Interviewer: The target is the antitoxin Xre/MbcA/ParS-like toxin-binding domain-containing protein from Marinobacteraceae: MPDQTEPNNTGVPESGDVNFPGQQSLSELKSVVWSEALDLFEGNEKEAREWMSRNRPFLGNMAPEDMLDSHENIHRLRCFIQQIQRGVLP

The starting antibody Fv, with heavy (HC) and light (LC) chains each numbered sequentially, is: VH: QVQLVQSGAEVKKPGSSVKVSCKASGGSLDEFGISWVRQAPGQGLEYLGYIATVFNLTRYNQKFKGRVTITADKSTSTAYMELSSLRSEDTAVYYCARSILTYDIDYFFAYWGQGTMVTVSS VL: DVVMTQSPLSLPVTLGQPASISCRSSQSLVDINGDTLLYWFQQRPGQSPRRLIYKASNRSSGVPDRFSGSGSGTDFTLKISRVEAEDVGVYYCMQALQFPATFGQGTKLEIK

Computed backbone of the complex, before any changes:
């Protein structure tokens, strides 16, 4: 007795602001990324901003600032920053 | 295979400066970072800092901030470490080491130069 | 800075017997990817350091399988299953999680 009922709505929720339980928001993670980039340059804000704006081959030729659009991209960027901070050059 | 060859031993007086070179053969300095580590006679290892030319990035261990300068010349594939205001406790072997700029292989501190003995004595 | 504490600092061992070196960090060495950024080096007399173990438990290329690393979090161990004469030297642990990288004091392995 299963009846197949076709829903008339076709809406797909837009992505962007959804936060899963226990996960930091994109806004919080952007702040963390900025803090980590600033620490990489020992507090030099001009150098950190310049670094964040340049396309990087390792990042698929994206600039770090353009990778703040999703949790996945932010994770990749944070891995990259933390490796550089250690003196490992991905 | 990239190799790291360092400049020869140096004897220096207190208050002077020393500049040790580390030449990387077989690759571009934009392909890896160069780290500097020292070892006083009979003592352990101490990290000084590193340079990553591809990012215009130099970081220093805060213990040495103000006395150590790390630079590079990409045209000769050579990194330099300069230590100023030398004291007798700066007597040590100075090593350079590198990491390869590839994400899929962990070569962190896998390759070391032969070391440069710097002796600071009156 | 992360403090790395090794024990023992001097390790006399009989040829063919096992050896074990302990290393403890002042904080966890686990990174954002779950990798443990703990490294072991061997320095034979008069030589540059040689990396033995990376990321707590992985042997570097060319390192004999009698060397093994283990541990997680803050407590780590380097083991040599059967000590050989060529194993004489000083062994260092190093953390690479937080700049600057820091080393333990070293453990001098000697044949007694």
């Amino acid at each position: 007795m299963p009846d197949q009922t076709e829903p008339n709505n076709t809406g797909v929720p837009e992505s962007g602001d959804v936060n899963f339980p226990g996960q930091q928001s994109l806004s919080e993670l952007k702040s963390v990324v900025w803090s980590e980039a600033l620490d990489l340059f020992e507090g030099n804000e001009k150098e950190a901003r310049e670094w964040m704006s340049r396309n990087r081959p390792f990042l698929g030729n994206m600039a770090p600032e353009d990778m703040l659009d999703s949790h996945e991209n932010i994770h990749r960027l944070r891995c990259f920053i933390q490796q550089i901070q250690r003196g490992v050059l991905p | 295979q990239v190799q790291l060859v360092q400049s020869g031993a140096e004897v220096k007086k207190p208050g002077s400066s020393v500049k040790v070179s580390c030449k990387a053969s077989g690759g571009s300095l934009d392909e890896f970072g160069i780290s500097w580590v020292r070892q006083a006679p009979g003592q352990g290892l101490e990290y000084l800092g590193y340079i990553a030319t591809v990012f215009n990035l130099t970081r220093y261990n805060q213990k040495f901030k103000g006395r150590v300068t790390i630079t590079a010349d990409k045209s000769t594939s050579t990194a330099y470490m300069e230590l100023s205001s030398l004291r007798s406790e700066d007597t040590a072997v100075y090593y350079c080491a590198r990491s390869i700029l590839t994400y899929d292989i962990d070569y962190f501190f896998a390759y070391w130069g032969q070391g440069t003995m710097v002796t600071v004595s009156s | 800075d992360v403090v790395m504490t090794q024990s023992p600092l001097s390790l006399p061992v009989t040829l063919g017997q096992p050896a074990s070196i302990s290393c403890r960090s002042s904080q966890s060495l686990v990174d954002i990817n779950g990798d443990t950024l703990l490294y072991w080096f061997q320095q034979r007399p008069g030589q540059s350091p040689r990396r033995l173990i990376y990321k707590a438990s992985n042997r570097s290329s060319g390192v004999p399988d009698r060397f093994s690393g283990s541990g997680s979090g803050t407590d780590f161990t380097l083991k040599i299953s059967r000590v050989e004469a060529e194993d004489v030297g000083v062994y260092y642990c190093m953390q690479a999680l937080q700049f600057p990288a820091t080393f333990g004091q070293g453990t001098k392995l000697e044949i007694k």

Designer: Every structure and binding outcome here is computed, not measured.

Interviewer: What does HC A52I do? That CDR-H2 alanine touches target L89.

Designer: Computed binding goes up, and this design becomes the parent. Isoleucine rests against target I84 and G87, probably filling space that alanine leaves empty. Elsewhere, the LC L97 backbone gains a hydrogen bond to target Q85, while HC F55 loses target W51.

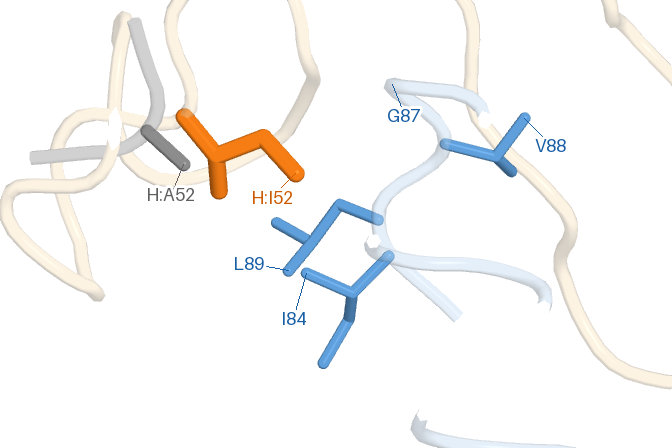
HC A52I, with the old side chain gray, the new one orange, and target I84, G87, V88 and L89 blue. These views use one predicted model apiece and draw its polar contacts as dashes; the text counts only contacts that most of the models share.

Interviewer: In CDR-L1, LC L37 lies against target R86. What about LC L37D?

Designer: It ranks about the same, so the parent stays. Aspartate forms a salt bridge with R86, which may only repay the lost packing and the cost of burying a charge.

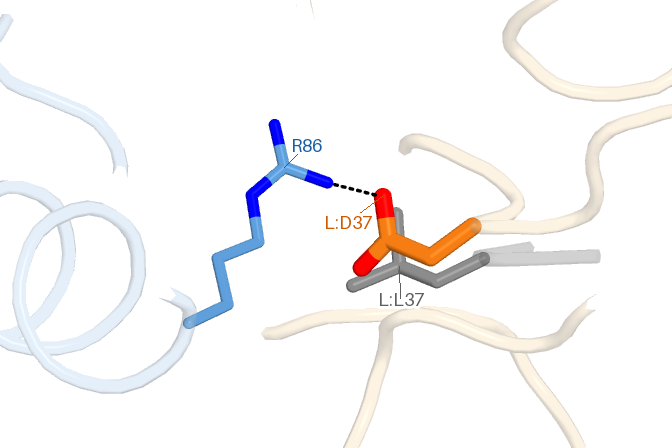
LC L37D beside target R86.

Interviewer: And HC F108L, where the CDR-H3 ring meets target R86 and V88?

Designer: Predicted affinity holds steady, and phenylalanine stays. Leucine keeps only V88, but new contacts elsewhere, including LC A96 against target R86, may compensate.

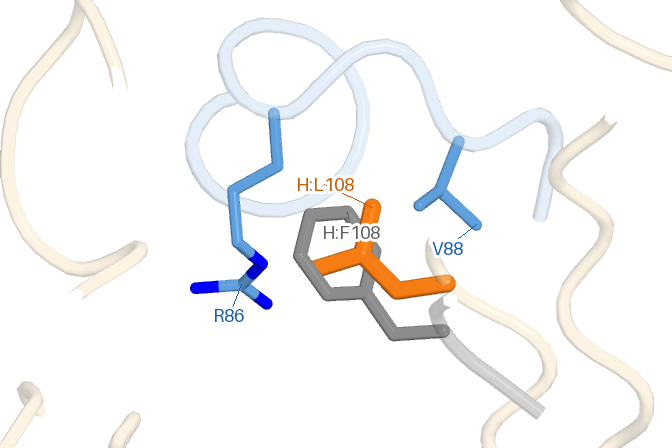
HC F108L with target R86 and V88.

Interviewer: Take HC F55Y + LC L97I. The phenylalanine touches target R56, F80, I84 and L89, and the leucine's backbone bonds to target Q85.

Designer: The pair ranks level with the parent and is not kept. Tyrosine trades target F80 for W51, while isoleucine has no stable contact. This largely hydrophobic patch seems to accept either ring.

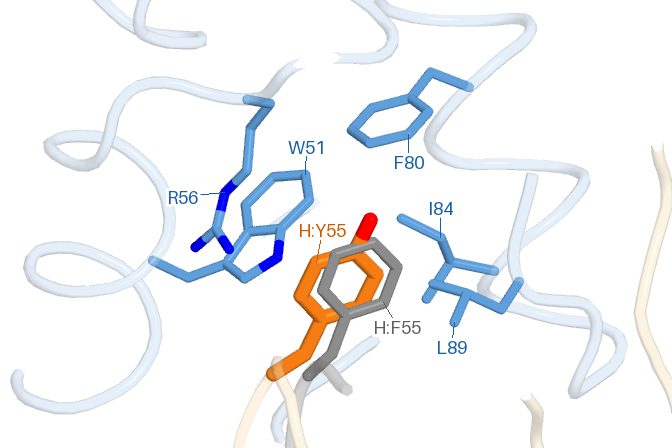
HC F55Y among target W51, R56, F80, I84 and L89.

Interviewer: What if that same leucine, bonded to target Q85, changes alone, as LC L97Y?

Designer: Computed binding is essentially unchanged, so leucine remains. The hydrogen bond survives, presumably because the backbone supplies it.

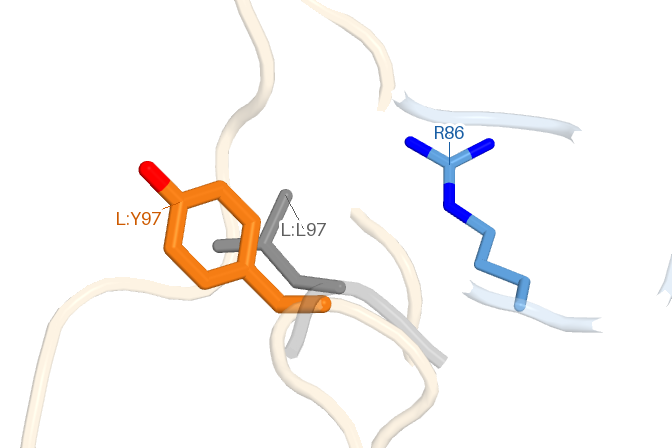
LC L97Y near target R86.

Interviewer: How about HC F55K+R59Y? The phenylalanine covers the patch around target I84, and the arginine forms a salt bridge with target D39.

Designer: This design ranks far worse and is dropped. No reliable bound arrangement emerges, so there are no contacts to interpret. Putting charge on a hydrophobic patch and removing a salt bridge could both hurt, but their effects cannot be separated.

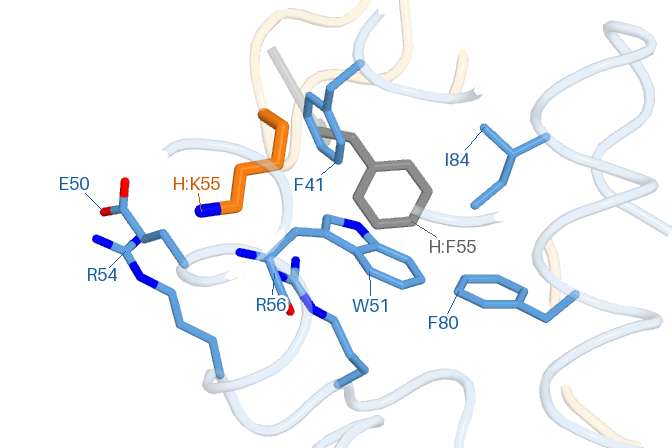
HC F55K with target residues including W51, R56, F80 and I84.

Interviewer: Does LC L97K matter, placing a charge where the backbone bonds to target Q85?

Designer: Predicted affinity is much the same, and the parent stands. Lysine keeps that bond too, suggesting the side chain matters little here.

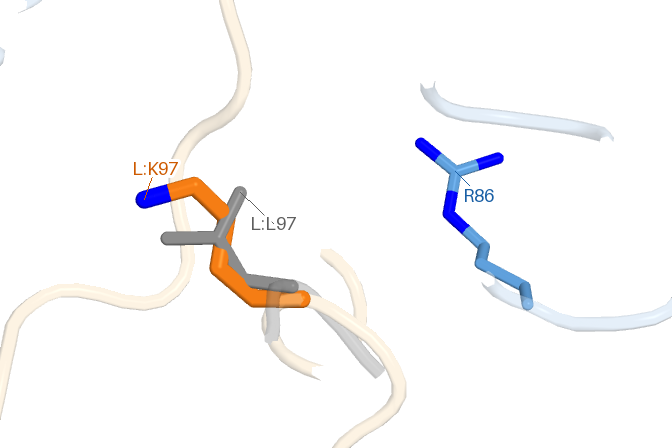
LC L97K near target R86.

Interviewer: LC F99, also in CDR-L3, has its own backbone bond to target Q85. What does LC F99H give?

Designer: A similar ranking, so it is not adopted. Histidine preserves the bond, which apparently does not depend on which ring is attached.

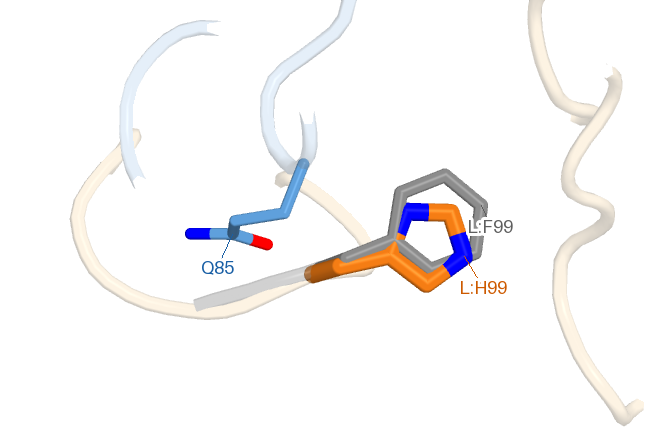
LC F99H beside target Q85.

Interviewer: Consider LC I32L+L37D. In CDR-L1, the isoleucine touches target H75, R78, C79 and Q82, and the leucine touches target R86.

Designer: The pair is predicted to bind more tightly and becomes the parent. LC L32 lies against target R78 and Q82, adding a backbone hydrogen bond to Q82. LC D37 takes over the salt bridge to target R86 from LC D31, although the positive LC K55 now sits near that arginine. Since LC L37D alone makes no difference, the gain probably comes from leucine's fit against the helix, or from the combination.

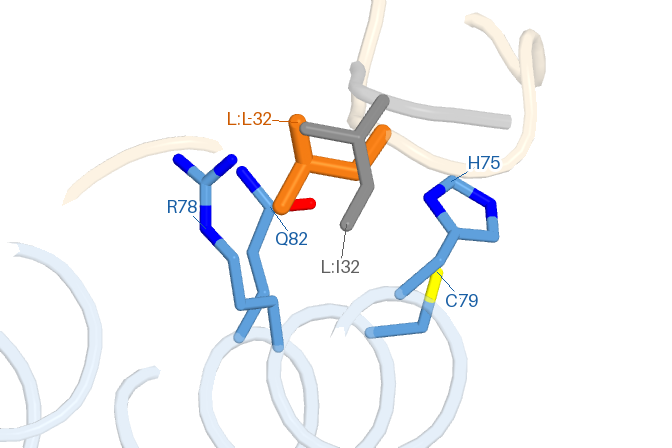
LC I32L with target H75, R78, C79 and Q82.

Interviewer: What happens with HC V54L, where the CDR-H2 valine meets target L89?

Designer: Computed binding stays level, and valine is retained. Leucine touches the same residue, so its extra carbon seems to add little.

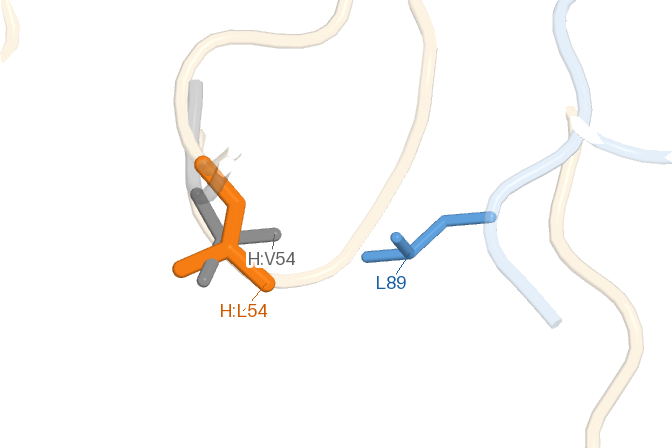
HC V54L beside target L89.

Interviewer: HC E31R reverses a CDR-H1 charge that only grazes target L89. Does that register?

Designer: Not in the ranking, so glutamate stays. Arginine is just as peripheral, probably leaving either charge mostly in solvent.

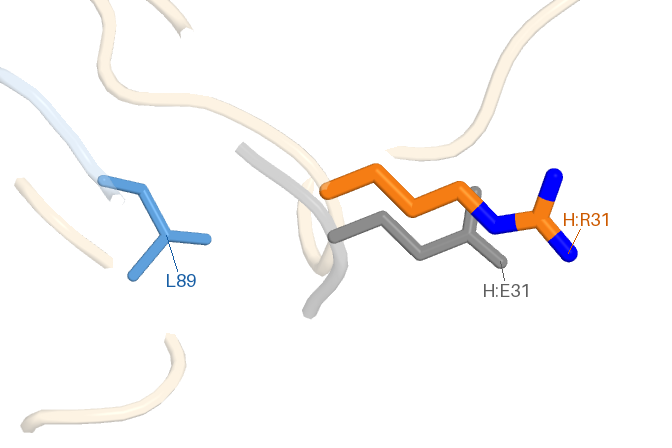
HC E31R near target L89.

Interviewer: And HC L57G? That CDR-H2 leucine leans on target L40 and F41.

Designer: Predicted affinity falls, and the substitution is discarded. Glycine makes no lasting contact, and HC F55 loses target W51. The likely cost is lost hydrophobic packing, perhaps with a looser loop.

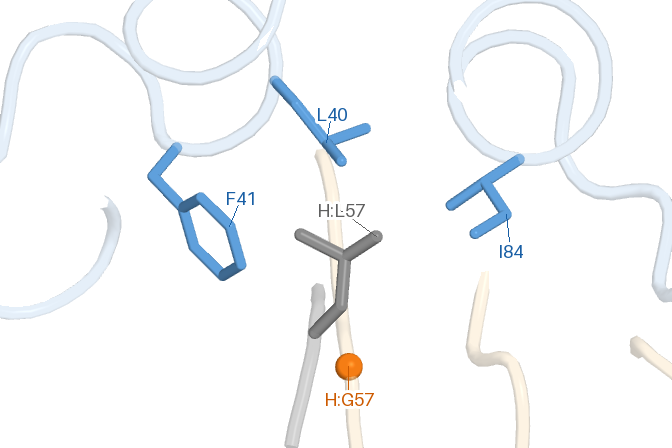
HC L57G with target L40, F41 and I84.

Interviewer: In CDR-L3, LC A96 just brushes target Q85 and R86. How does LC A96T fare?

Designer: It ranks alongside the parent and is not kept. Threonine hydrogen-bonds to R86 through both backbone and side chain, so the contacts do not explain the lack of gain.

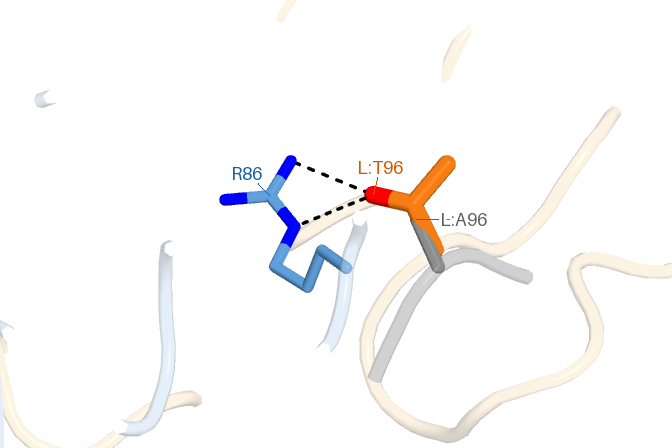
LC A96T beside target R86.

Interviewer: What about HC S28N+L57I? The CDR-H1 serine has no stable contact, while the leucine touches target L40 and F41.

Designer: Computed binding hardly moves, and neither is carried forward. Asparagine also stays off the target, and isoleucine keeps F41. Unlike glycine, it may preserve enough hydrophobic bulk.

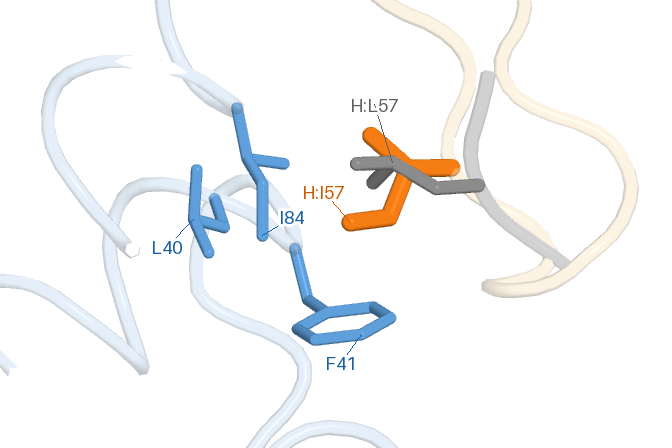
HC L57I with target L40, F41 and I84.

Interviewer: In CDR-H3, HC L101 touches target Q83 and V88 and bonds backbone to backbone with target L89. What does HC L101Y do?

Designer: Predicted affinity rises, making this the parent. Tyrosine keeps Q83 and the backbone bond but leaves V88, while HC F55 gains target P90. A broad ring with a polar tip may suit the glutamine better.

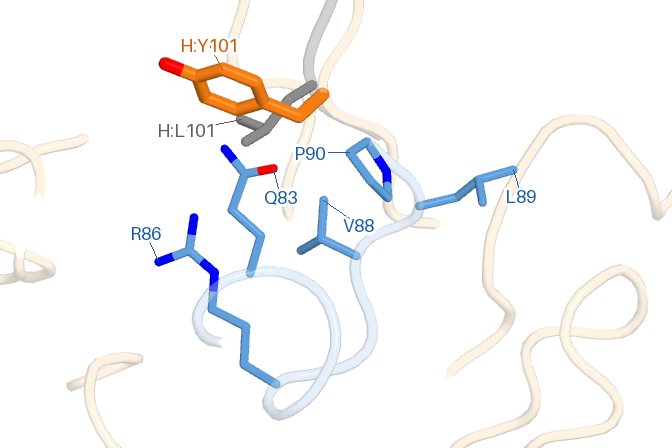
HC L101Y among target Q83, R86, V88, L89 and P90.

Interviewer: Suppose LC L32I restores the original residue, where leucine touches target R78 and Q82 and bonds to the latter.

Designer: That design is predicted to bind more weakly, so leucine stays. Isoleucine touches target R78 and C79, but the Q82 bond and the LC D37 salt bridge disappear. This isolates a role for leucine, possibly because branching next to the backbone shifts the loop.

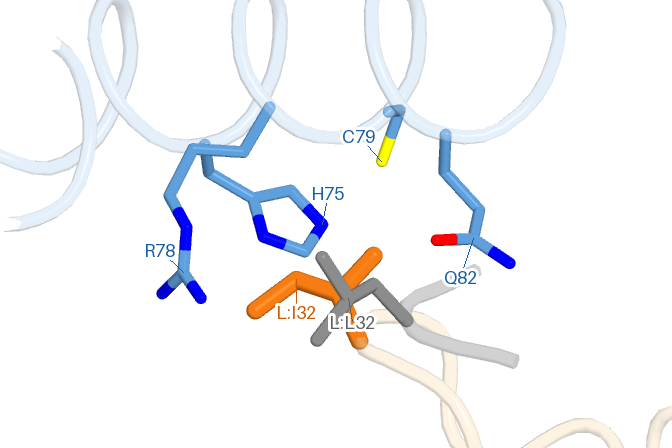
LC L32I with target H75, R78, C79 and Q82.

Interviewer: And HC Y101I, replacing the tyrosine that rests on target Q83 and bonds to target L89?

Designer: Computed binding goes down, and tyrosine remains. Isoleucine keeps the backbone bond but touches target V88 instead of Q83, and HC F55 loses target P90. Both aliphatic residues trail tyrosine, which suggests its ring or hydroxyl matters.

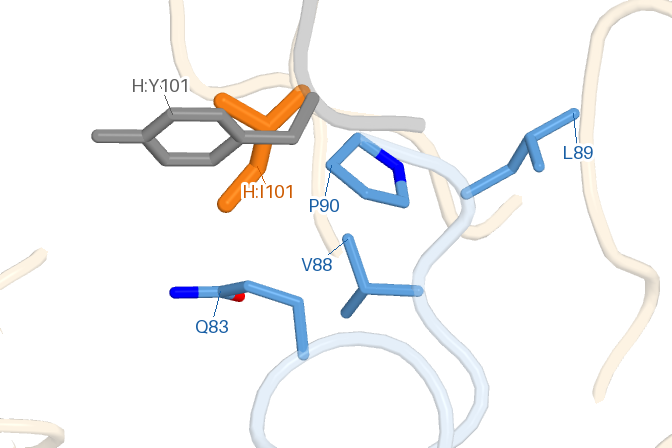
HC Y101I with target Q83, V88, L89 and P90.

Interviewer: Which design is best overall?

Designer: The one carrying HC A52I+L101Y and LC I32L+L37D. It ranks far better than the start, with moderate confidence in its predicted interface: VH: QVQLVQSGAEVKKPGSSVKVSCKASGGSLDEFGISWVRQAPGQGLEYLGYIITVFNLTRYNQKFKGRVTITADKSTSTAYMELSSLRSEDTAVYYCARSIYTYDIDYFFAYWGQGTMVTVSS VL: DVVMTQSPLSLPVTLGQPASISCRSSQSLVDLNGDTDLYWFQQRPGQSPRRLIYKASNRSSGVPDRFSGSGSGTDFTLKISRVEAEDVGVYYCMQALQFPATFGQGTKLEIK

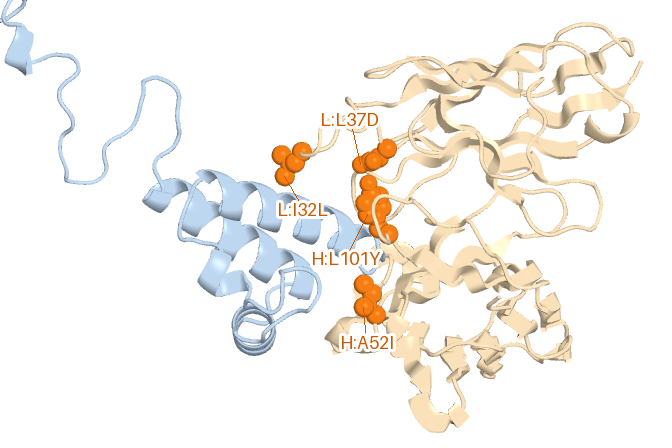
The final complex, with the target pale blue, the binder pale orange and the substituted side chains as orange spheres.

Interviewer: So what does this target want from a binder?

Designer: The predictions favor hydrophobic cover over target I84 through P90, with isoleucine at HC 52, an aromatic ring at HC 55 and tyrosine at HC 101. HC 57 needs aliphatic bulk against target F41. On the light chain, they favor leucine at LC 32 beside target Q82, accompanied by LC D37 facing target R86. Hydrogen bonds involving backbone, made by HC Y50, HC Y101 and CDR-L3, complete the modelled interface, and LC 97 tolerates varied side chains.

They argue against glycine at HC 57, isoleucine at LC 32 or HC 101, and the HC F55K+R59Y pair. Adding a polar contact to target R86 does not by itself raise predicted affinity.